Side chain replacements in a minibinder against Glr2609

The target was the Glr2609 protein from Gloeobacter.

Target sequence: MRVFLDTNIVVSGVITPNGSPGRILHALRERRFELVSCVELAEEIVSVFGRPKIRQRYPHAVEALEQILALLLSETSMVVCQAGPLPTISDPADAVLLARAAAGGADYFVSGDKSDLLALDMYQNIKIVSAVQFLEILGENPVS

Starting binder, 64 residues: MSLEEKIRKEFRKALEEGQPKTLKEAFYELKKVIEEFEKKYPEDTVVINMRQQFKNLEEILKKQ

Co-folded model of the target and the binder:
């Protein structure tokens, strides 16, 4: 199955590896699904971790940035072409990511705690799910 | 230490020293590392896959 991970899932998964996002990244490293991603997500992550205040405050910021970039480079289903019309949602950056997931043939879009995306439920053939819901789809323990 | 772990260690060093602020700058730093490992391990599957993925991303970045 092909899965697009929201920026917050990727960042949280690296920073706090024991939570639901971290367990999803672990499942990815075990090749339990194919990652769909895009240049816009990668640029957002580099922009955040490239800020001097972030690098000064978080001594592991460069390690986190490397983990994310290496994950993008080591997965073969990376980065997709631009797609058609954007969905109508409040955050334009999220609209772009969801459109890229559609262009990449994602089956699932895993969103953080973004009620606008989760309330949409579906976009085209993509099911929008929370991190906990996605772990349940993978057959993980739903209690965590 | 596995070859993938060695490549990632060199990625971290390059990112720390280069302090890239854009995706293009970050990929430039990683490209230098990949090319060094390609010279040493030209037939290693990890190196080949990373090189190919990097080429794909470079083409996408050129179109933007």
């Amino acid at each position: 199955m092909r899965v697009f991970l929201d920026t917050n899932i990727v960042v949280s998964g690296v920073i706090t590896p024991n939570g639901s996002p971290g367990r999803i990244l672990h499942a990815l490293r075990e090749r339990r699904f194919e990652l769909v991603s895009c240049v816009e997500l990668a640029e957002e992550i580099v922009s955040v971790f490239g800020r001097p205040k972030i690098r000064q405050r978080y001594p592991h910021a460069v390690e986190a940035l490397e983990q994310i970039l290496a994950l993008l480079l080591s997965e073969t289903s990376m980065v997709v072409c631009q797609a058609g019309p954007l969905p109508t949602i409040s955050d334009p950056a999220d609209a772009v990511l969801l459109a890229r997931a559609a262009a990449g043939g994602a089956d699932y879009f895993v969103s953080g705690d973004k009620s606008d995306l989760l309330a949409l439920d579906m976009y085209q053939n993509i099911k929008i799910v929370s991190a906990v819901q996605f772990l349940e789809i993978l057959g993980e323990n739903p209690v965590s | 230490m596995s070859l993938e772990e060695k490549i990632r260690k060199e990625f971290r060093k390059a990112l720390e020293e280069g302090q890239p602020k854009t995706l293009k700058e970050a990929f430039y730093e990683l490209k230098k590392v990949i090319e060094e490992f390609e010279k040493k391990y030209p037939e290693d599957t990890v190196v080949i896959n990373m090189r190919q993925q990097f080429k794909n991303l470079e083409e996408i970045l050129k179109k933007q």

Every structure and outcome here was computed by prediction, and none was confirmed by experiment.

The first mutant carried Asn56Ile in the binder's third helix, and its predicted hold on the target was looser than that of the starting design. Asn56 had made no steady contact with the target, and the mutant could not be placed reliably, so the contacts offered no explanation. The starting sequence remained the working design.

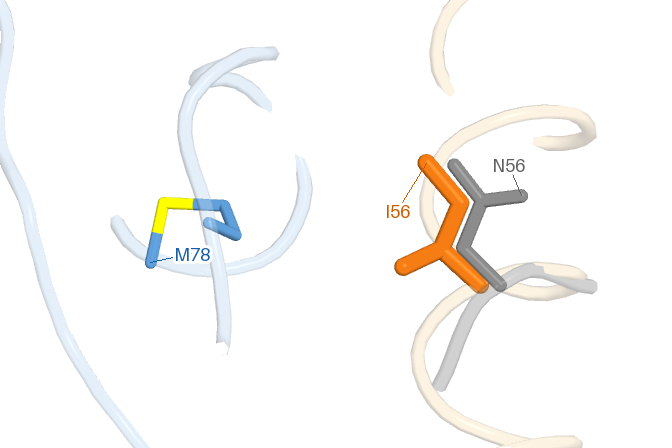
Asn56Ile laid onto the earlier design's pose near target Met78, with the old side chain in gray, the new one in orange and the target in blue. Each close-up shows one of several predicted models, with close polar atoms joined by dashes; the discussion ignores those that don't recur across predictions.

Next door, Leu57Phe improved predicted binding and became the working design. The leucine had rested against target Leu73. The phenylalanine kept that contact and reached target Val79 too, while binder Gln53 picked up target Glu75 and binder Ile60 picked up target Cys81. The larger ring probably covered more of this hydrophobic patch.

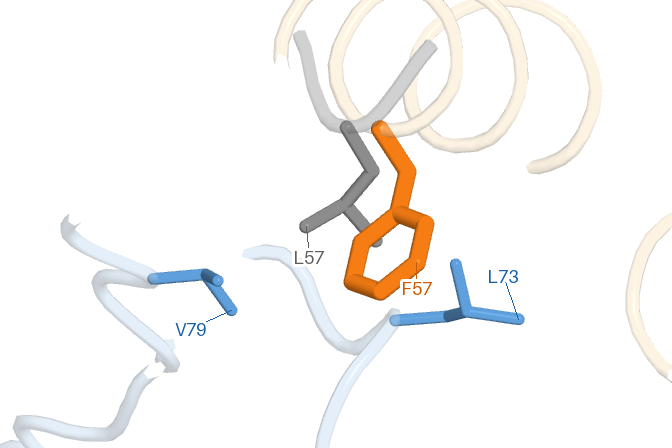
Leu57Phe with target Leu73 and Val79.

Given Arg8Phe, in the first helix, the mutant was expected to fall far short of the working design. Arg8 had lain against target Glu66 and formed a salt bridge with it. Phenylalanine has no charge to offer a carboxylate, which may be why no dependable bound arrangement emerged.

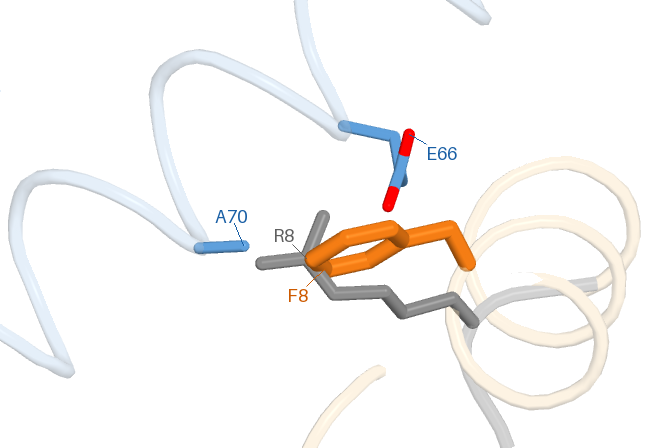
Arg8Phe with target Glu66 and Ala70.

The affinity of Arg8Leu + Phe57Met was estimated to be much lower than that of the working design. The pair removed both the arginine that paired with target Glu66 and the ring that sat on target Leu73 and Val79. The mutant's position on the target was uncertain, and the loss could not be divided between the replacements.

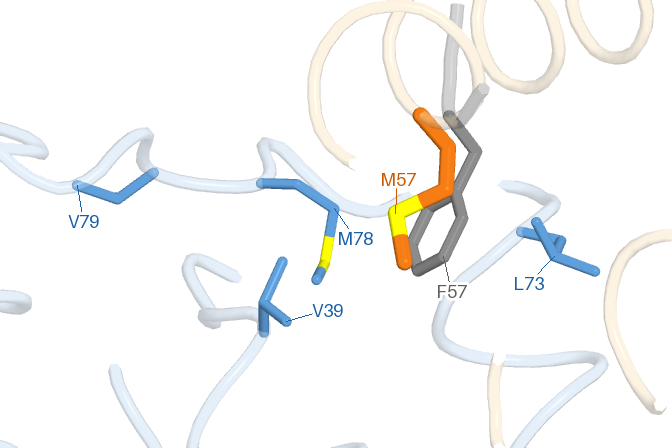
Phe57Met with target Val39, Leu73, Met78 and Val79.

Judged against the working design, Arg8Met + Leu61Ile had a far looser predicted hold, again with no trustworthy placement. Methionine is long and flexible like arginine but cannot form the salt bridge to target Glu66. The third helix's Leu61, which had touched target Val39, changed shape at the same time and may have contributed.

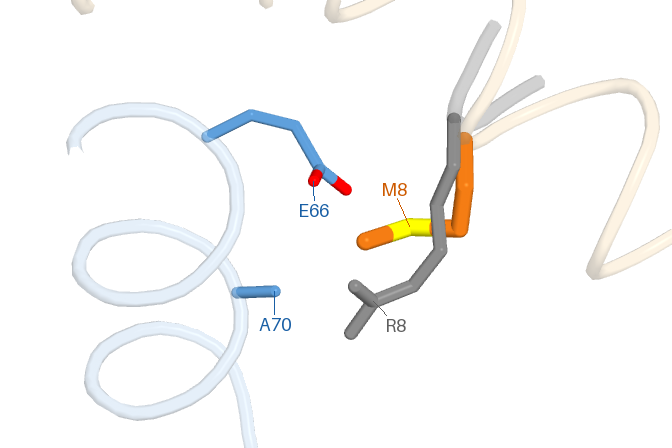
Arg8Met with target Glu66 and Ala70.

With Lys21Thr + Gln53Asn, modelled binding improved, and both replacements were carried forward. Binder position 21, in the loop between the first two helices, only grazed target Val46, Ser47 and Gly50 before and after. In the third helix, Gln53 had leaned on target Leu73 and Glu75, whereas the shorter Asn53 stayed on Leu73 and hydrogen bonded to its backbone. That bond was a plausible source of the gain, though neither replacement was tested alone.

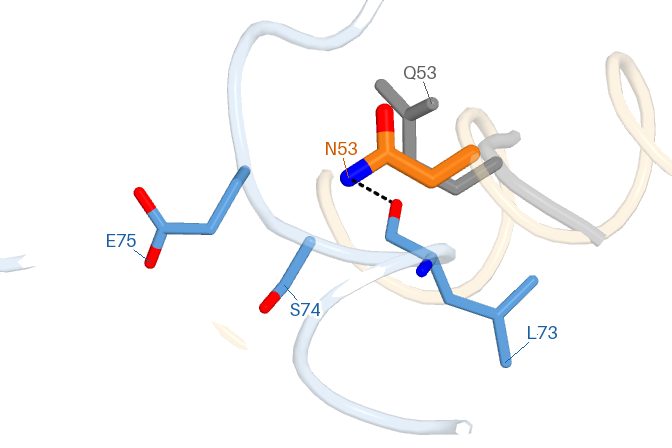
Gln53Asn with target Leu73, Ser74 and Glu75.

Leu15Asn, in the first helix, was expected to bind much more weakly than the working design. Leu15 had nestled against target Leu65 and Glu66, and the asparagine mutant found no convincing place on the target. A smaller, polar side chain was probably a poor partner for the greasy surface of Leu65.

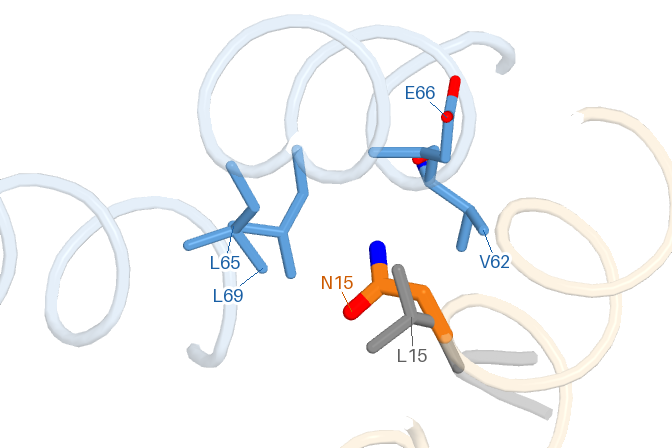
Leu15Asn laid onto the earlier design's pose near target Val62, Leu65, Glu66 and Leu69.

The estimated affinity of Leu15Phe + Gln19Lys also lay far below that of the working design. Phe15 kept the leucine's contacts and added target Leu69. In the loop, Gln19 had rested on target Arg55, which Lys19 hardly reached. The ring may have been too bulky, or the lysine may have been repelled by the arginine, and this mutant could not distinguish the two.

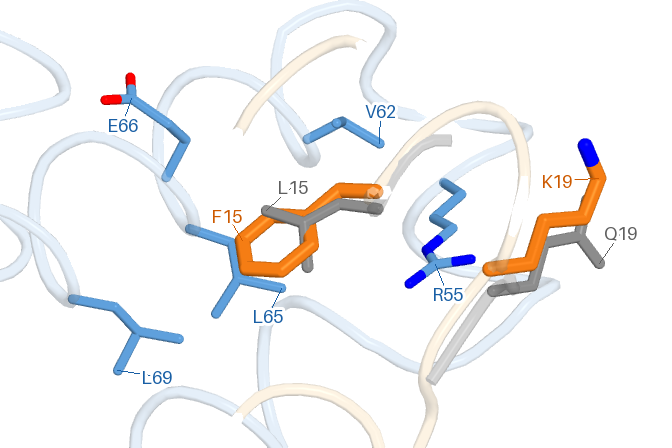
Leu15Phe + Gln19Lys with target Arg55, Val62, Leu65, Glu66 and Leu69.

Compared with the working design, Leu23Ser in the second helix had a much looser modelled grip. Leu23 had covered target Ala42 and Glu43, but serine reached only Glu43. Binder Phe27 came into contact with target Ala42 and Leu69, evidently without making up for the missing hydrophobic bulk.

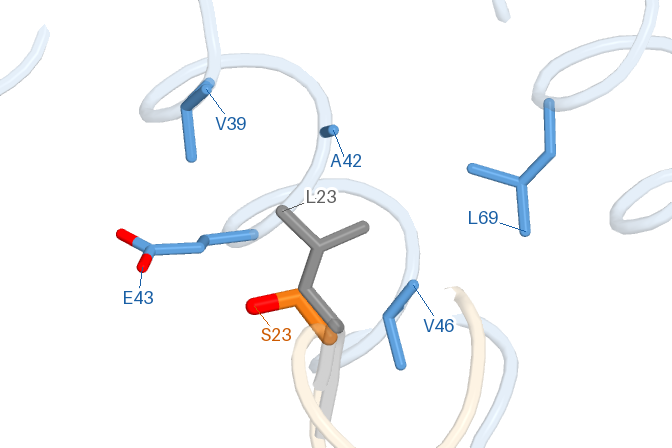
Leu23Ser with target Val39, Ala42, Glu43, Val46 and Leu69.

One helical turn along, Phe27Ile left predicted binding about level with the working design and was not kept. Phe27 had no consistent partner on the target. Ile27 touched target Leu73, but binder Asn53 lost its hydrogen bond to the backbone of that same residue, so the gain and the loss may have cancelled.

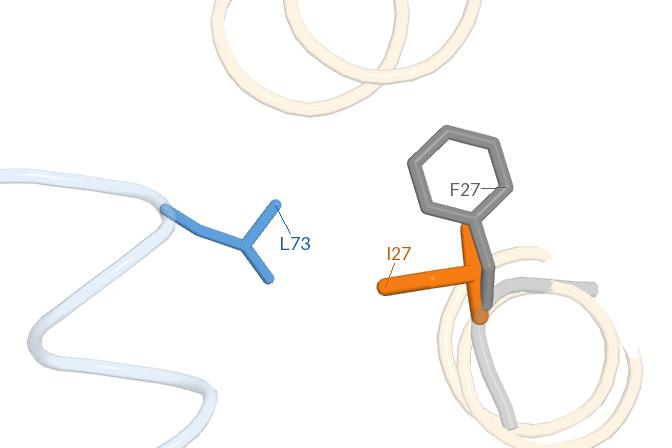
Phe27Ile with target Leu73.

Given Arg8Tyr + Ala14Arg, both in the first helix, the mutant was expected to trail the working design by a wide margin. Ala14 had made no lasting target contact, and no reliable complex emerged to show what an arginine did there. Any positive charge it supplied did not rescue a binder lacking the Arg8 salt bridge to target Glu66.

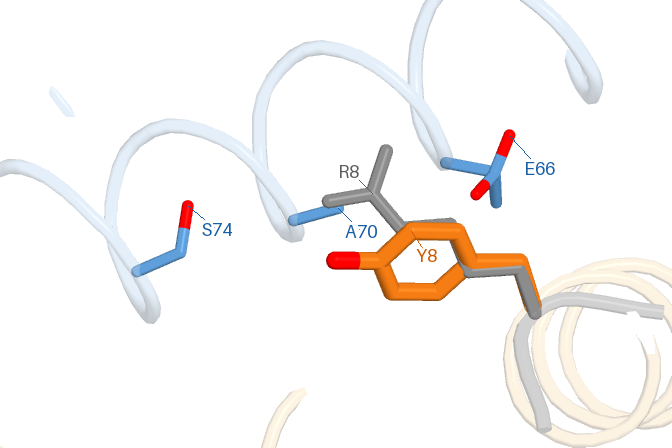
Arg8Tyr with target Glu66, Ala70 and Ser74.

The affinity of Arg12Phe was estimated to be lower than that of the working design. Arg12, a turn beyond Arg8, had lain across target Glu63 and Glu66 and formed a salt bridge with Glu66. The phenylalanine sat on target Val62 and Glu63 instead. Binder Glu16 lost touch with Val62, while binder Phe27 gained target Leu73. This acidic stretch seemed to prefer a positive charge here too, though the penalty was milder than for Arg8Phe.

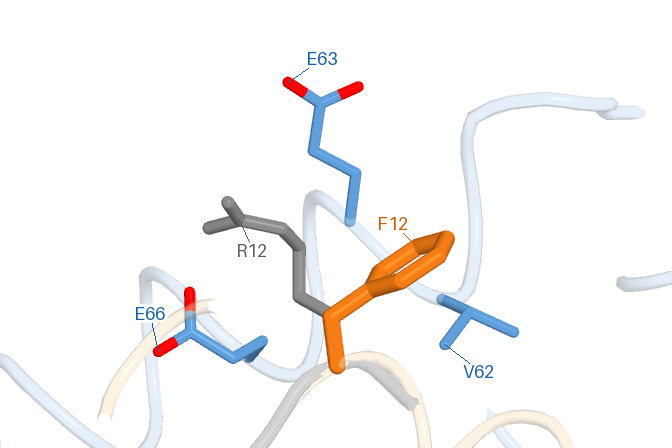
Arg12Phe with target Val62, Glu63 and Glu66.

Against the working design, Ala26Ile in the second helix had a far weaker predicted hold. Both side chains touched target Val46, but contacts shifted elsewhere. Binder Arg12 moved its salt bridge from target Glu66 to Glu63, and binder Gln19 left target Arg55, while binder Leu15 and Met50 gained target Val62 and Ser74, respectively. The branched isoleucine may have been too large for the space, nudging the binder into a poorer fit.

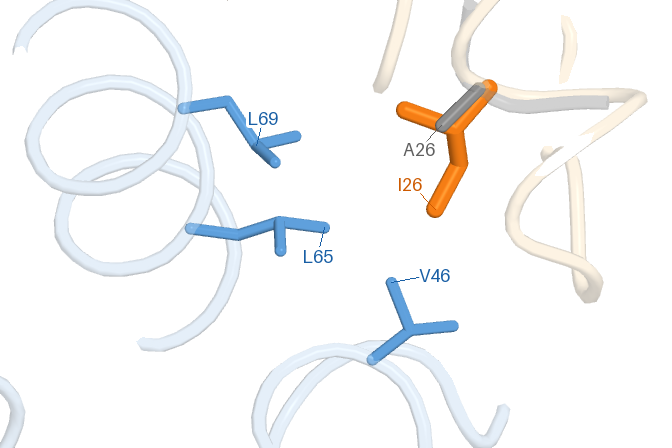
Ala26Ile with target Val46, Leu65 and Leu69.

Arg8Phe was tried again, now with Thr21 and Asn53 present, and computed binding deteriorated sharply. This time the mutant could be placed on the target. Phe8 rested on target Ala70 with no contact to Glu66, and binder Leu61 came away from target Val39. A little hydrophobic contact appeared to be a poor trade for the salt bridge.

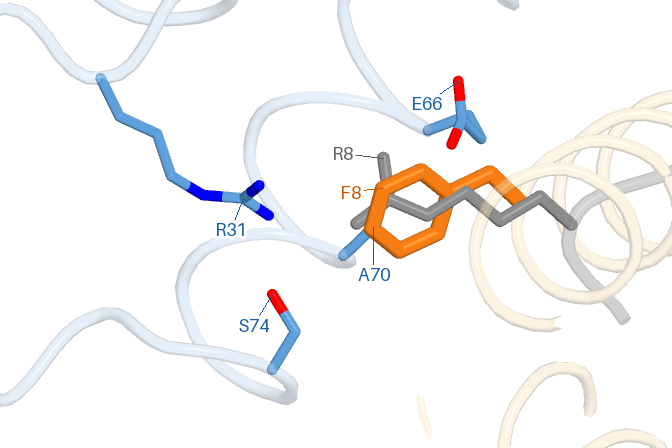
Arg8Phe with target Arg31, Glu66, Ala70 and Ser74.

Arg8Tyr on its own was likewise expected to fall far short of the working design. Tyr8 settled on target Ala70, and binder Phe27 gained target Leu73, but the hydroxyl did not take over the arginine's pairing with target Glu66. This replacement was thus enough for a large predicted loss without Ala14Arg.

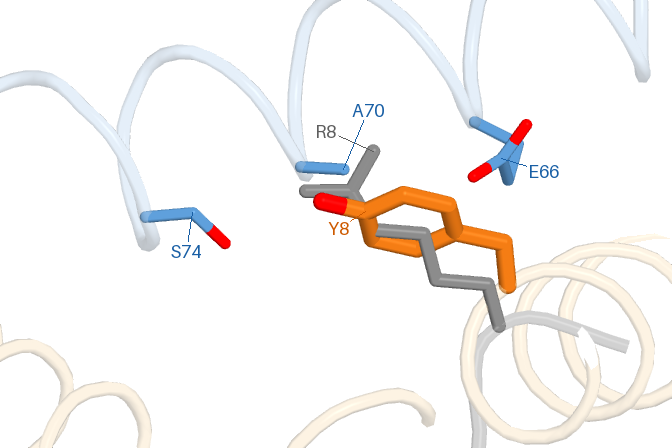
Arg8Tyr with target Glu66, Ala70 and Ser74.

The affinity of Pro20Asn, in the loop after the first helix, was estimated to be much higher, and this mutant became the working design. The backbone of Pro20 had hydrogen bonded to target Arg55. Asn20 lay against target Leu65 instead, and the backbone of binder Leu15 now bonded to Arg55. Binder Arg12 switched its salt bridge from target Glu66 to Glu63, binder Gln19 and Ala26 left target Arg55 and Val46, respectively, and binder Glu4 came near the like-charged target Glu75.

Removing proline's rigid ring may have let the loop settle more comfortably around Arg55. The Arg12 switch was unlikely to explain the gain by itself, since it had also occurred with Ala26Ile.

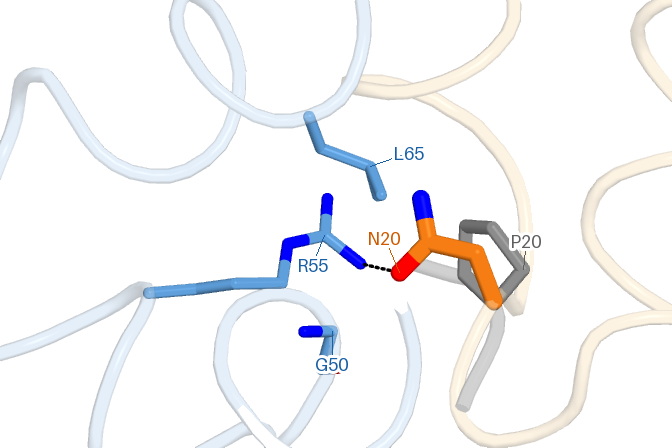
Pro20Asn with target Gly50, Arg55 and Leu65.

Asn56Ile was then revisited, and its predicted hold was far looser than that of the new working design. By now Asn56 rested on target Val79, whereas Ile56 lay on target Met78. Binder Phe57 also left Val79 for target Leu73 and Met78, binder Asn53 lost target Thr76, and binder Glu4 drew away from target Glu75. Isoleucine seemed to disturb the seating of the third helix, which might also account for its earlier predicted loss.

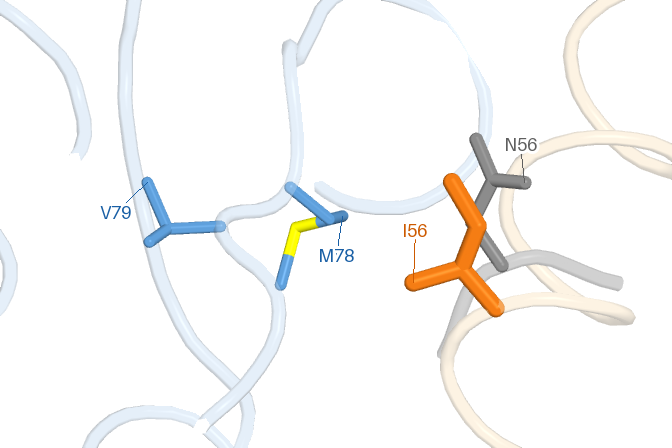
Asn56Ile with target Met78 and Val79.

The best design overall combined Pro20Asn + Lys21Thr + Gln53Asn + Leu57Phe. It was predicted to bind far better than the starting sequence, with a well-defined interface.

Final sequence: MSLEEKIRKEFRKALEEGQNTTLKEAFYELKKVIEEFEKKYPEDTVVINMRQNFKNFEEILKKQ

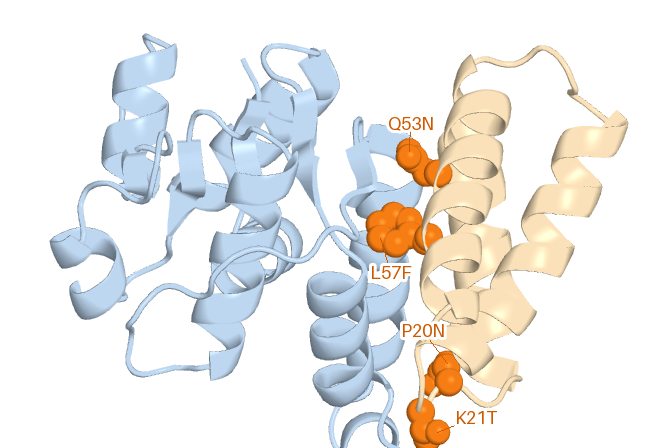
The whole final complex, with the target in pale blue, the binder in pale orange and the side chains that differ from the start as orange spheres.

For this target, the predictions favored positive charge on the binder's first helix, with Arg8 facing target Glu66 and Arg12 facing target Glu63 and Glu66. Every mutant lacking Arg8 was predicted to bind far worse, and aromatic rings were poor substitutes at both positions. Beside these charges, the models preferred leucine at binder position 15 against target Leu65, leucine at 23 against target Ala42, Glu43 and Val46, and a small alanine at 26. They argued against small polar residues at 15 and 23 and against isoleucine at 26, while position 27 accepted either phenylalanine or isoleucine.

In the loop, the predictions favored asparagine over proline at binder position 20, with the backbones of binder Leu15, Glu16 and Gly18 hydrogen bonding to target Arg55 in the final model. On the third helix, they favored an aromatic ring at 57, which ended up beside Ile60 on target Val39 and Val79, and asparagine rather than isoleucine at 56. A short amide at 53, bonded to the backbone of target Leu73 and Thr76, also seemed to suit, although it was only introduced together with Thr21. Added hydrophobic bulk helped predicted binding at position 57, but was best avoided where it displaced a salt bridge or appeared to unsettle neighboring contacts.